The target is a winged helix DNA-binding domain from Geoglobus.

Target sequence: MDVLKQLFLLNKNLRRIVERRLEGRLTFLEFKFLRLIFSGRKSQKELVELTGMTKGTVSKVLSSLEERGLIVRVRKGKGFEVEVTESGRRLMEEFDTLTDEIQRILLRGFSEEEVRVIEDLFRRMVRNLEEEDGSEN

Starting minibinder sequence: MRRRSERLLRALARLARRLARIAFERYIKGDEDEDEDEDEEEEEFEEFYEKFSNFFWFLYLLN

Here is the predicted structure of the unmutated complex.
Amino acid sequence: MDVLKQLFLLNKNLRRIVERRLEGRLTFLEFKFLRLIFSGRKSQKELVELTGMTKGTVSKVLSSLEERGLIVRVRKGKGFEVEVTESGRRLMEEFDTLTDEIQRILLRGFSEEEVRVIEDLFRRMVRNLEEEDGSEN
Amino acid sequence: MRRRSERLLRALARLARRLARIAFERYIKGDEDEDEDEDEEEEEFEEFYEKFSNFFWFLYLLN
């Protein structure tokens, strides 16, 4: 039994589906960041914390999104926060149903009871990860 | 809600990075540490981490 290997394969295939839907308009990484910023203004520090990526990587992605007019910087004290522009908002709205589409593909042929079981199992895995992180803090 | 979801993402990011380092050392680099170019190895790790971390982001999306 190799749960981690199956999760890796699932992740690889899901990424491919998302990248196809993006059709070269955004890299997967750009989409991930834009979606996080779309949920509300973020500082660079918050984006580092939410993604686990380096400041350099975050800075590069933010610069790319800003150059494309999808985000703007808003001064906050000595630093800045970023927020989506009107263009960024419209782009994210084009992908609003992507999550539902992914779920539909993944859960095709599953009964409602099976879906509830899957949700519970994932929730339990998430809780285990949260408890491991909390024990270090 | 947003605050709860972001707390989850922060926790997953910290754990994912630790797990990704372990997996990278064991499955990508293979053995013991080699004295290769440190900048090149870290670049490889960051590329690996970016792909590895998508798994947790998808868990967040589906939840």
């Amino acid at each position: 039994m190799d749960v981690l290997k199956q999760l890796f394969l699932l992740n690889k295939n899901l990424r491919r589906i998302v990248e196809r839907r993006l059709e070269g308009r955004l890299t997967f990484l750009e989409f991930k960041f834009l979606r996080l910023i779309f949920s509300g203004r973020k500082s660079q520090k918050e984006l580092v914390e939410l993604t686990g990526m380096t400041k350099g990587t975050v800075s590069k992605v933010l610069s790319s999104l800003e150059e494309r007019g999808l985000i703007v910087r808003v001064r906050k004290g000595k630093g800045f926060e970023v927020e989506v522009t009107e263009s960024g908002r419209r782009l994210m709205e084009e992908f609003d149903t992507l999550t539902d589409e992914i779920q539909r593909i993944l859960l095709r042929g599953f009964s409602e009871e099976e879906v509830r079981v899957i949700e519970d199992l994932f929730r339990r895995m998430v809780r285990n990860l949260e408890e491991e992180d909390g024990s270090e803090n | 809600m947003r605050r709860r979801s972001e707390r989850l993402l922060r926790a997953l990011a910290r754990l994912a990075r630790r797990l990704a380092r372990i997996a990278f050392e064991r499955y990508i680099k293979g053995d013991e540490d080699e004295d290769e170019d440190e900048d090149e190895e870290e670049e490889e790790f960051e590329e690996f981490y970016e792909k590895f971390s998508n798994f947790f982001w998808f868990l967040y999306l589906l939840n």

Every structure and outcome here is computed, and none has been confirmed by experiment.

Problem: What happens when the binder's first helix takes Leu8→Arg and Arg18→Asn?

Solution: By the model, the variant is about as likely to bind as the start, which remains the working design. Position 8 trades packing on the target's Val126 and Glu130 for a salt bridge to Glu130, while position 18 loses its bridge to target Glu136.

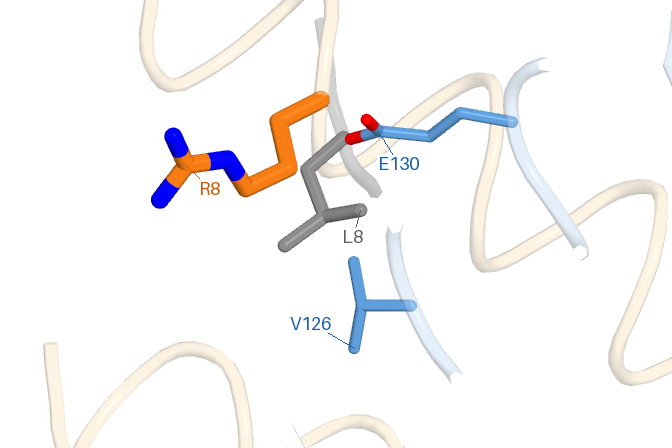
Leu8→Arg beside target Val126 and Glu130, with the old side chain gray, the new one orange and target residues blue. Only one of the repeated predictions is pictured each time, with dashes for its possible hydrogen bonds; the discussion ignores those that don't recur across predictions.

Problem: How do Arg10→Asn and Leu62→Tyr, one in each helix, affect the binder?

Solution: They make it less likely to bind, by the model, and are dropped. Arg10 had paired with target Glu49 and packed on Leu50, while Leu62 lay against target Ile102 and Gln103. The variant has no reliable placement, and either change could be responsible.

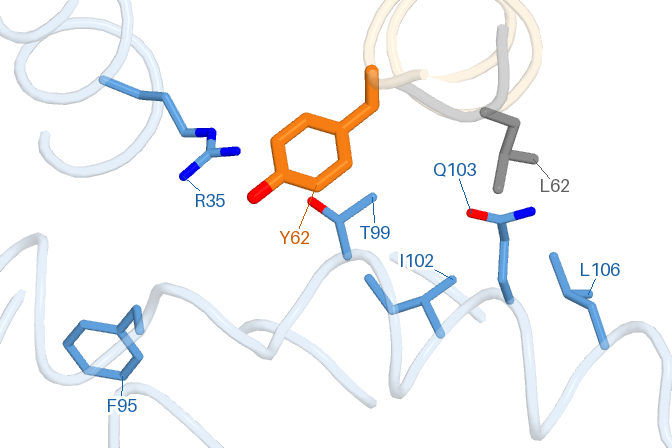
Leu62→Tyr, laid onto the earlier design's pose, near target Ile102 and Gln103.

Problem: What about Phe48→Ile in the second helix, with Asn63→His at the tip?

Solution: The model rates this variant less likely to bind and cannot place it confidently. Asn63 had no lasting contact, whereas Phe48 rested on target Phe8, so the missing aromatic ring is the likelier cause.

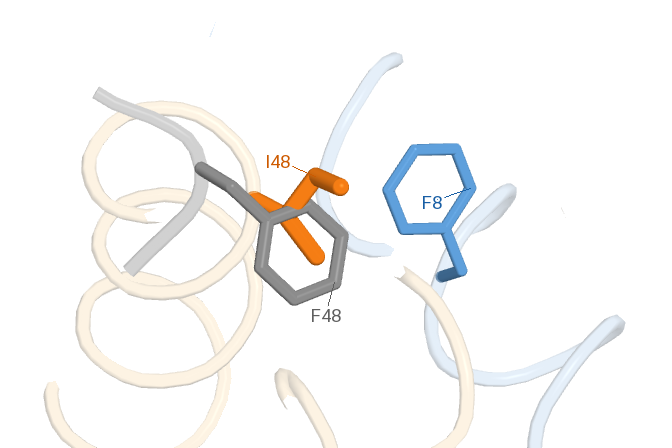
Phe48→Ile beside target Phe8.

Problem: Can the first helix take Arg10→Leu and Arg14→Asp?

Solution: Binding becomes less likely in the prediction, and the pose is uncertain. The arginines had formed salt bridges with target Glu49 and Asp133, respectively. Leucine cannot form one, and aspartate may be repelled by Asp133.

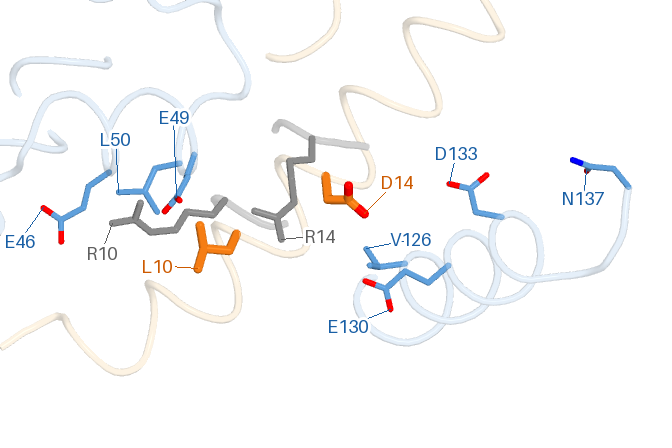
Arg10→Leu and Arg14→Asp near target Glu49, Leu50 and Asp133.

Problem: What follows from Arg18→His with Phe48→Gln?

Solution: This variant is less likely to bind, by the model, and finds no dependable pose. Arg18's bridge to target Glu136 was lost earlier without net harm, so suspicion falls on replacing the ring that met target Phe8.

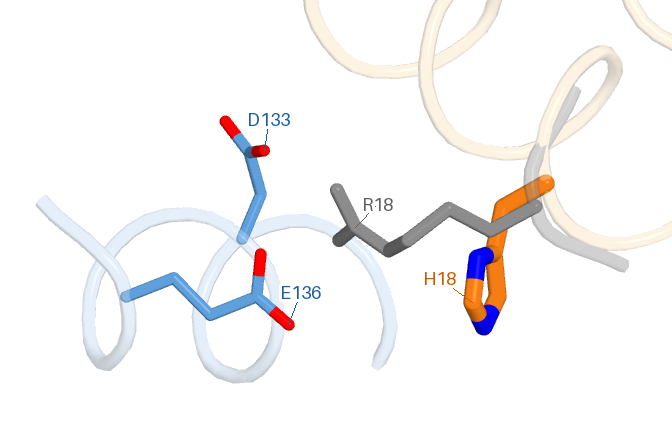
Arg18→His, laid onto the earlier design's pose, near target Asp133 and Glu136.

Problem: How does the second helix respond to Asn54→Gly and Phe58→Leu?

Solution: The predicted chance of binding hardly moves, so the start stays. Gly54 gives up asparagine's packing on target Phe28 and only grazes Asn11. Phe58 had covered target Leu14, Arg15, Val18 and Phe28; leucine settles on Leu10 and Leu14, apparently still suiting this greasy patch.

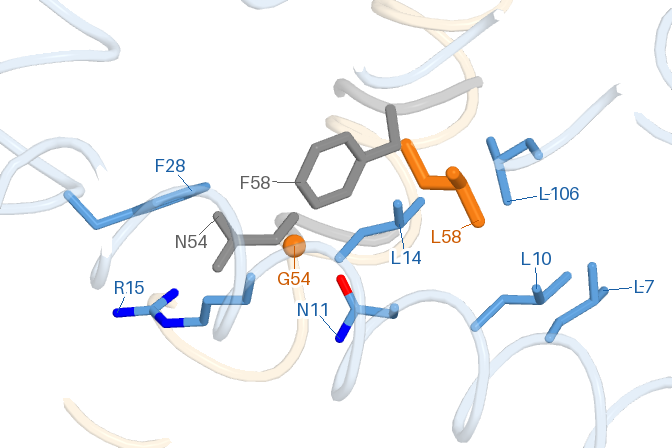
Phe58→Leu and Asn54→Gly near target Leu10, Asn11, Leu14 and Phe28.

Problem: What does the charge reversal Glu50→Lys do alongside Leu59→Val?

Solution: The model finds binding about equally likely, and neither change is kept. Position 50 loses its salt bridge to target Arg15 and its contact with Met53, packing on Leu29 and Thr57. Position 59 loses a faint touch on target Phe122. Binder Phe48 also leaves target Phe8, so that contact alone may not explain the earlier setbacks.

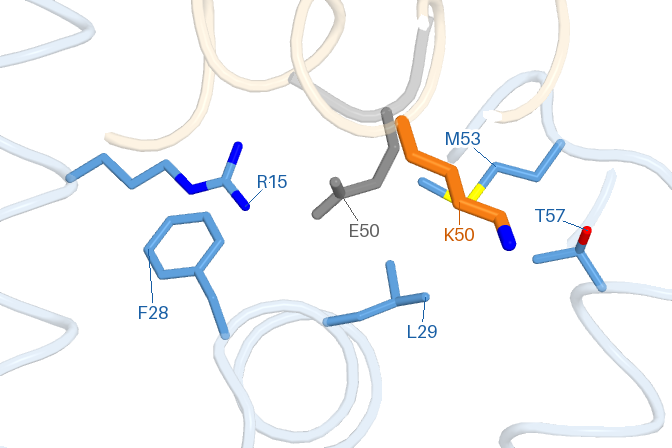
Glu50→Lys near target Arg15, Leu29, Met53 and Thr57.

Problem: What comes of Ala11→Asn and Arg14→Tyr in the first helix?

Solution: The variant is no more or less likely to bind, by the model. Asn11 packs on target Asp133 as alanine did, while Tyr14 loses arginine's bridge to it. That bridge seems dispensable, so the cost of Arg10→Leu with Arg14→Asp may lie in position 10 or the added negative charge.

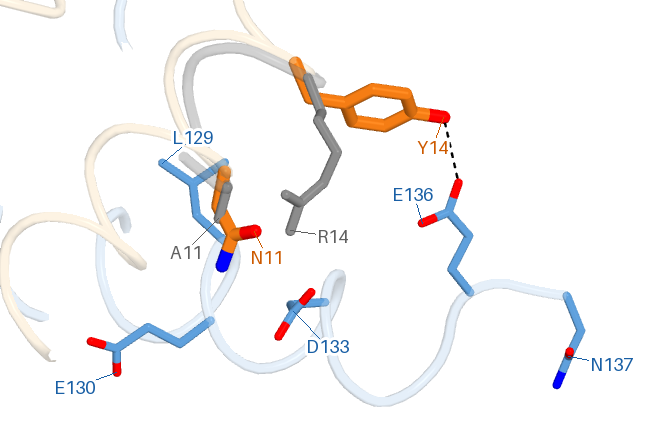
Ala11→Asn and Arg14→Tyr near target Asp133.

Problem: How does Phe58→Leu fare with Glu41→Asp?

Solution: Predicted binding is essentially unchanged, and the start remains the working design. Neither acid at position 41 holds a contact. Leu58 keeps target Leu14 and Phe28 but not Arg15 or Val18, suggesting that a smaller hydrophobic side chain suffices here.

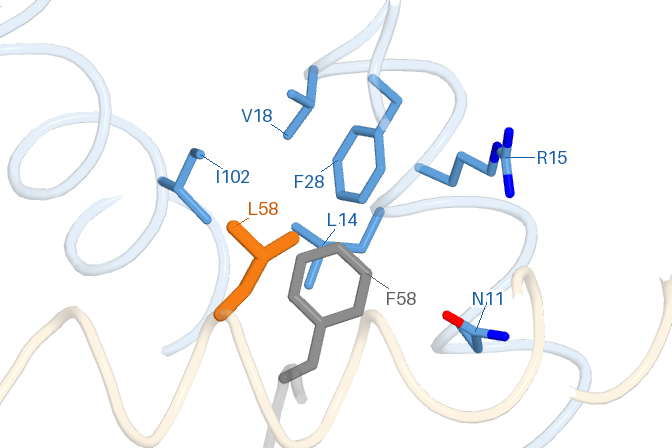
Phe58→Leu among target Leu14, Arg15, Val18 and Phe28.

Problem: What is the effect of Arg10→Lys and Leu61→Gln?

Solution: The variant is about as likely to bind, by the model, and is not adopted. Lysine preserves the bridge to target Glu49 and the packing on Leu50, which fits a preference for a long, positive side chain. Gln61, like leucine, only brushes target Arg35 and Thr99.

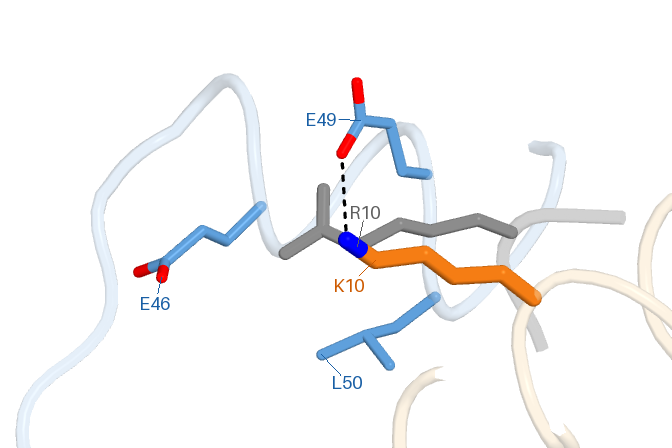
Arg10→Lys beside target Glu49 and Leu50.

Problem: What happens with Leu8→Lys and Phe48→Ile together?

Solution: The model judges binding less likely and gives no trustworthy pose. Leu8 had packed on target Val126 and Glu130, but a positive residue was tolerated there before. Phe48, the neighbor of target Phe8, is the stronger suspect: every variant replacing it has fallen back, though always alongside another change.

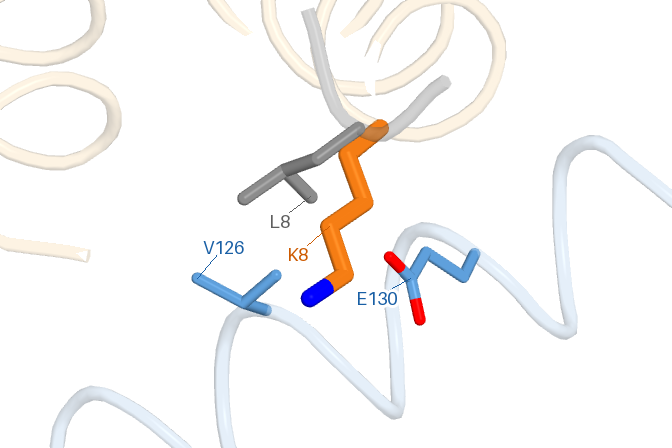
Leu8→Lys beside target Val126 and Glu130.

Problem: How do Ala13→Ser and Lys51→Gln, one in each helix, play out?

Solution: This variant is more likely to bind, by the model, and becomes the working design. Ala13 had packed on target Thr51; serine instead hydrogen-bonds to the backbone of Leu50. Gln51 retains its backbone hydrogen bond to target Asn11 while removing a positive charge near Arg15. Either could supply the gain.

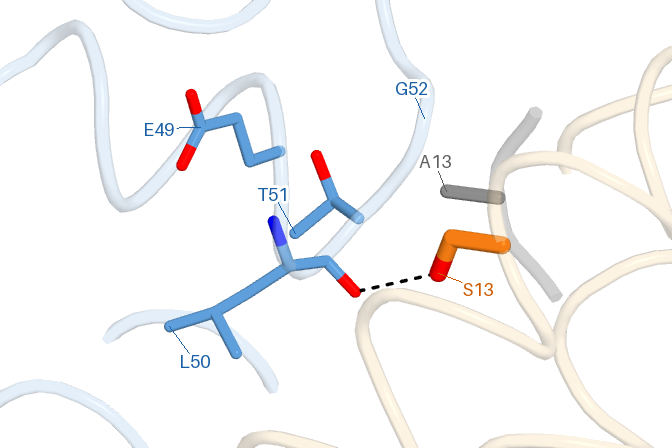
Ala13→Ser beside target Leu50 and Thr51.

Problem: What do the adjacent changes Tyr49→Arg and Glu50→Arg bring?

Solution: Binding becomes far less likely, by the model, with no credible pose, and both are discarded. Tyr49 had hydrogen-bonded to the backbone of target Thr51 and packed on Gly52 and Met53, while Glu50 lay on target Leu29 and Met53. Since lysine was tolerated at 50, losing the tyrosine probably matters more, although paired positive charges may contribute.

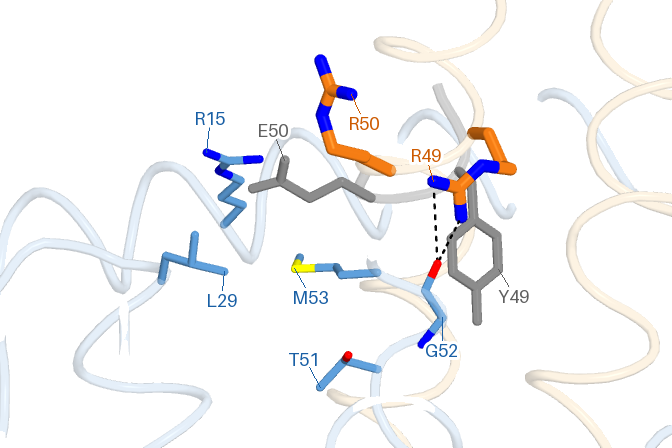
Tyr49→Arg and Glu50→Arg near target Arg15, Leu29, Thr51 and Met53.

Problem: What results from Asn54→Val and Leu62→Met in the second helix?

Solution: The model makes this variant far more likely to bind, and it is the new working design. Asn54 had touched target Asn11 and Phe28 and hydrogen-bonded to Lys32. Valine packs on Leu14, Arg15 and Phe28, its backbone bonding to Asn11, and plausibly fills this largely nonpolar site better. Met62 keeps leucine's contact with target Gln103 and reaches Leu107, so it may share the credit.

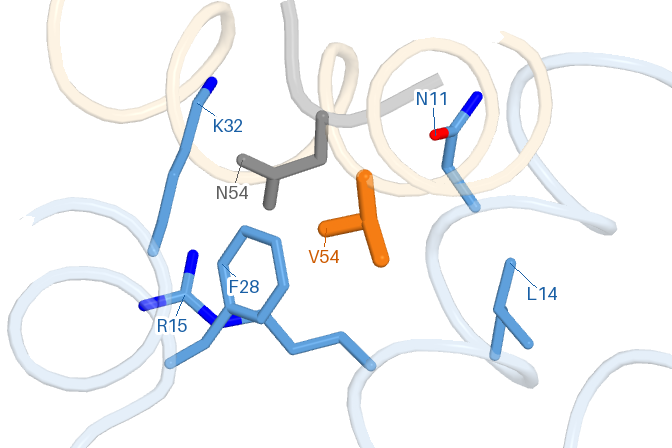
Asn54→Val among target Asn11, Leu14, Arg15, Phe28 and Lys32.

Problem: Where do the smaller side chains of Ala11→Gly and Trp57→Phe lead?

Solution: They give a variant more likely to bind, by the model, and both are carried forward. Position 11 only skims target Val126 either way. Phe57 keeps tryptophan's contacts with target Phe28, Lys32 and Leu36 and exchanges Arg35 for Phe31, while binder Leu61 now packs on Arg35. The smaller ring may fit better, though its effect is not isolated.

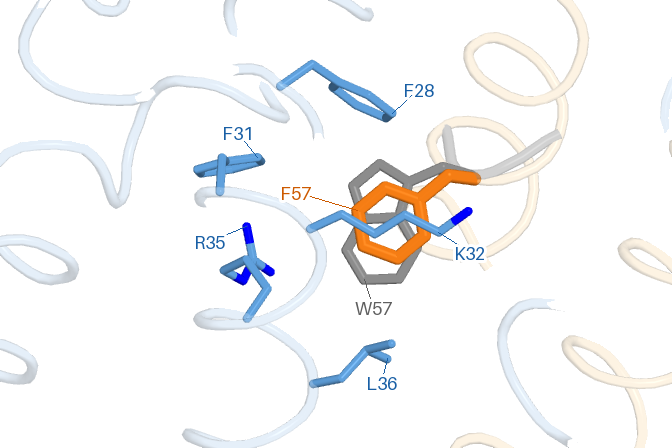
Trp57→Phe among target Phe28, Phe31, Lys32, Arg35 and Leu36.

Problem: What if the binder now takes Arg26→Asn and Phe57→Leu?

Solution: Its predicted chance of binding drops sharply, so the working design stands. Position 26 loses only a glancing contact with target Leu4. Leu57 still meets target Phe28, Lys32 and Leu36 but misses Phe31, and binder Leu9 comes off Leu36. Tryptophan also missed Phe31 just before, so the likelier issue is having no aromatic ring at all.

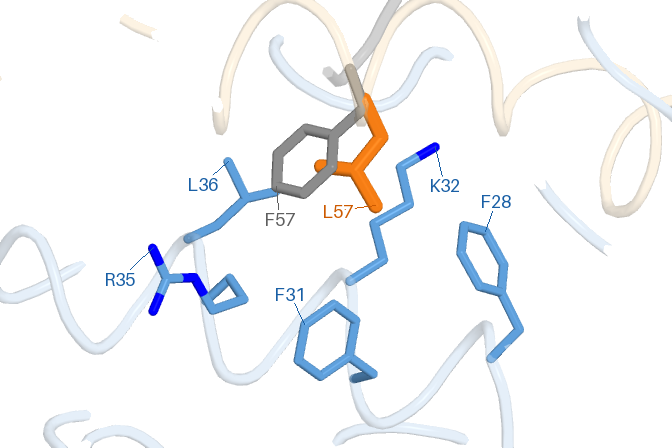
Phe57→Leu near target Phe28, Phe31, Lys32 and Leu36.

Problem: How do Ile22→Leu and Val54→Ser compare with the working design?

Solution: They leave the binder less likely to bind, by the model, and are set aside. Leu22 loosens isoleucine's packing on target Leu4. Ser54 keeps the backbone bond to target Asn11 and contact with Phe28 but loses Leu14 and Arg15, consistent with a site that prefers a nonpolar side chain.

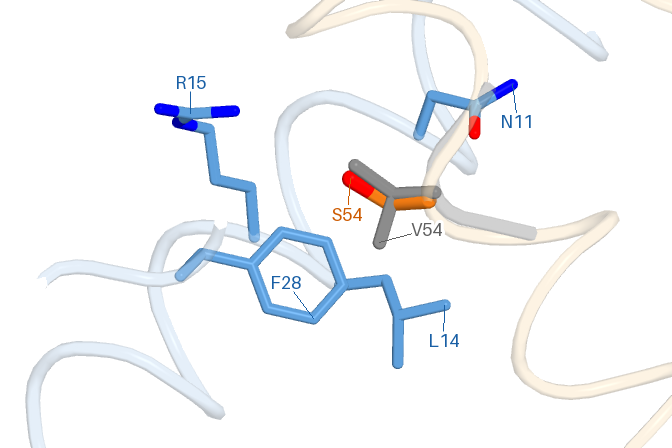
Val54→Ser near target Asn11, Leu14, Arg15 and Phe28.

Problem: What difference do Met1→Pro, at the binder's N-terminus, and Arg26→Lys make?

Solution: The model sees binding as about equally likely, and neither is kept. Position 1 has no stable contact either way. Lys26 loses arginine's light touch on target Leu4 at no apparent cost, which points further to Phe57→Leu as the cause of the earlier drop.

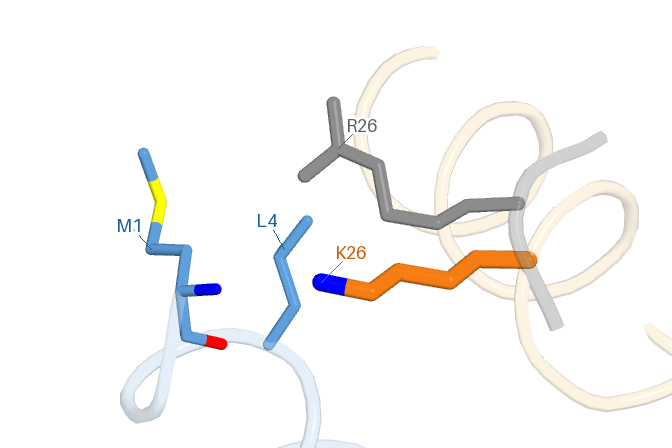
Arg26→Lys near target Met1 and Leu4.

Problem: What is the outcome of Tyr49→Ala with Val54→Asp?

Solution: The variant is far less likely to bind, by the model, and its placement is uncertain. Alanine cannot reproduce tyrosine's hydrogen bond and packing along the target's loop from Thr51 to Met53. Aspartate puts a charge where valine met target Leu14 and Phe28. Either could be costly.

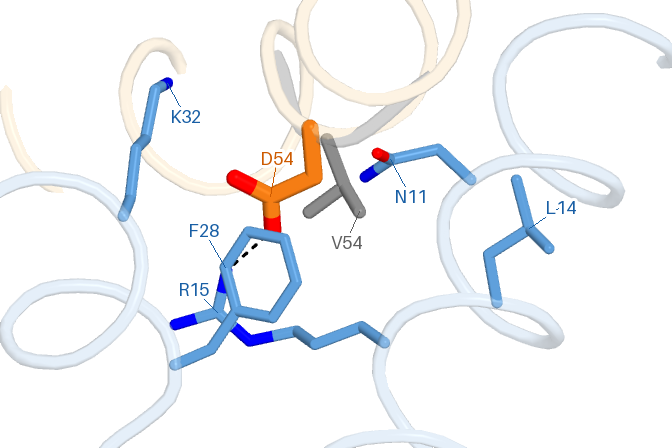
Val54→Asp near target Asn11, Leu14, Arg15 and Phe28.

The best design carries Ala11→Gly, Ala13→Ser, Lys51→Gln, Asn54→Val, Trp57→Phe and Leu62→Met. By the model, it is far more likely to bind than the start, and its interface is confidently predicted.

Final sequence: MRRRSERLLRGLSRLARRLARIAFERYIKGDEDEDEDEDEEEEEFEEFYEQFSVFFFFLYLMN

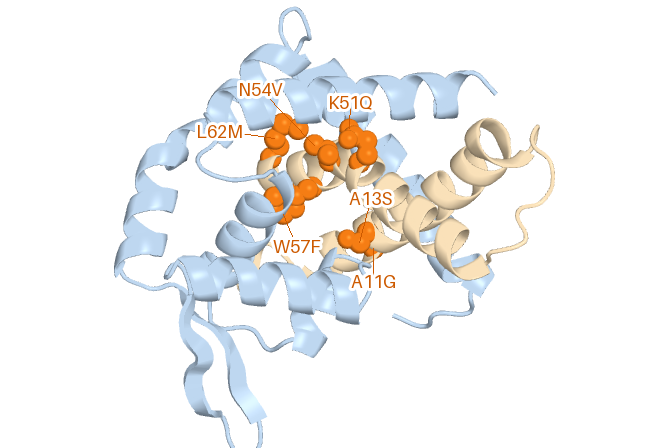
The final complex, with the target pale blue, the binder pale orange and side chains that differ from the start as orange spheres.

The predictions favor a binder whose second helix lays nonpolar side chains against the target's helices. They favor valine at 54 against target Leu14 and Phe28, and phenylalanine at 57 against Phe28, Phe31 and Leu36. Binder Phe48 sits by target Phe8, and binder Tyr49 holds the loop from Thr51 to Met53. Phenylalanine or leucine serves at 58, and methionine suits 62, near target Gln103. Neutral glutamine fits 51, beside target Arg15. In the first helix, they favor arginine or lysine at 10, by target Glu49, and serine at 13, bonding to the backbone of Leu50.

The salt bridges from binder positions 14 and 18 appear optional. The predictions argue against removing the aromatic rings at 48, 49 or 57, placing serine or aspartate at 54, or dropping the positive charge at 10. Because the changes came in pairs, each of these preferences remains an inference.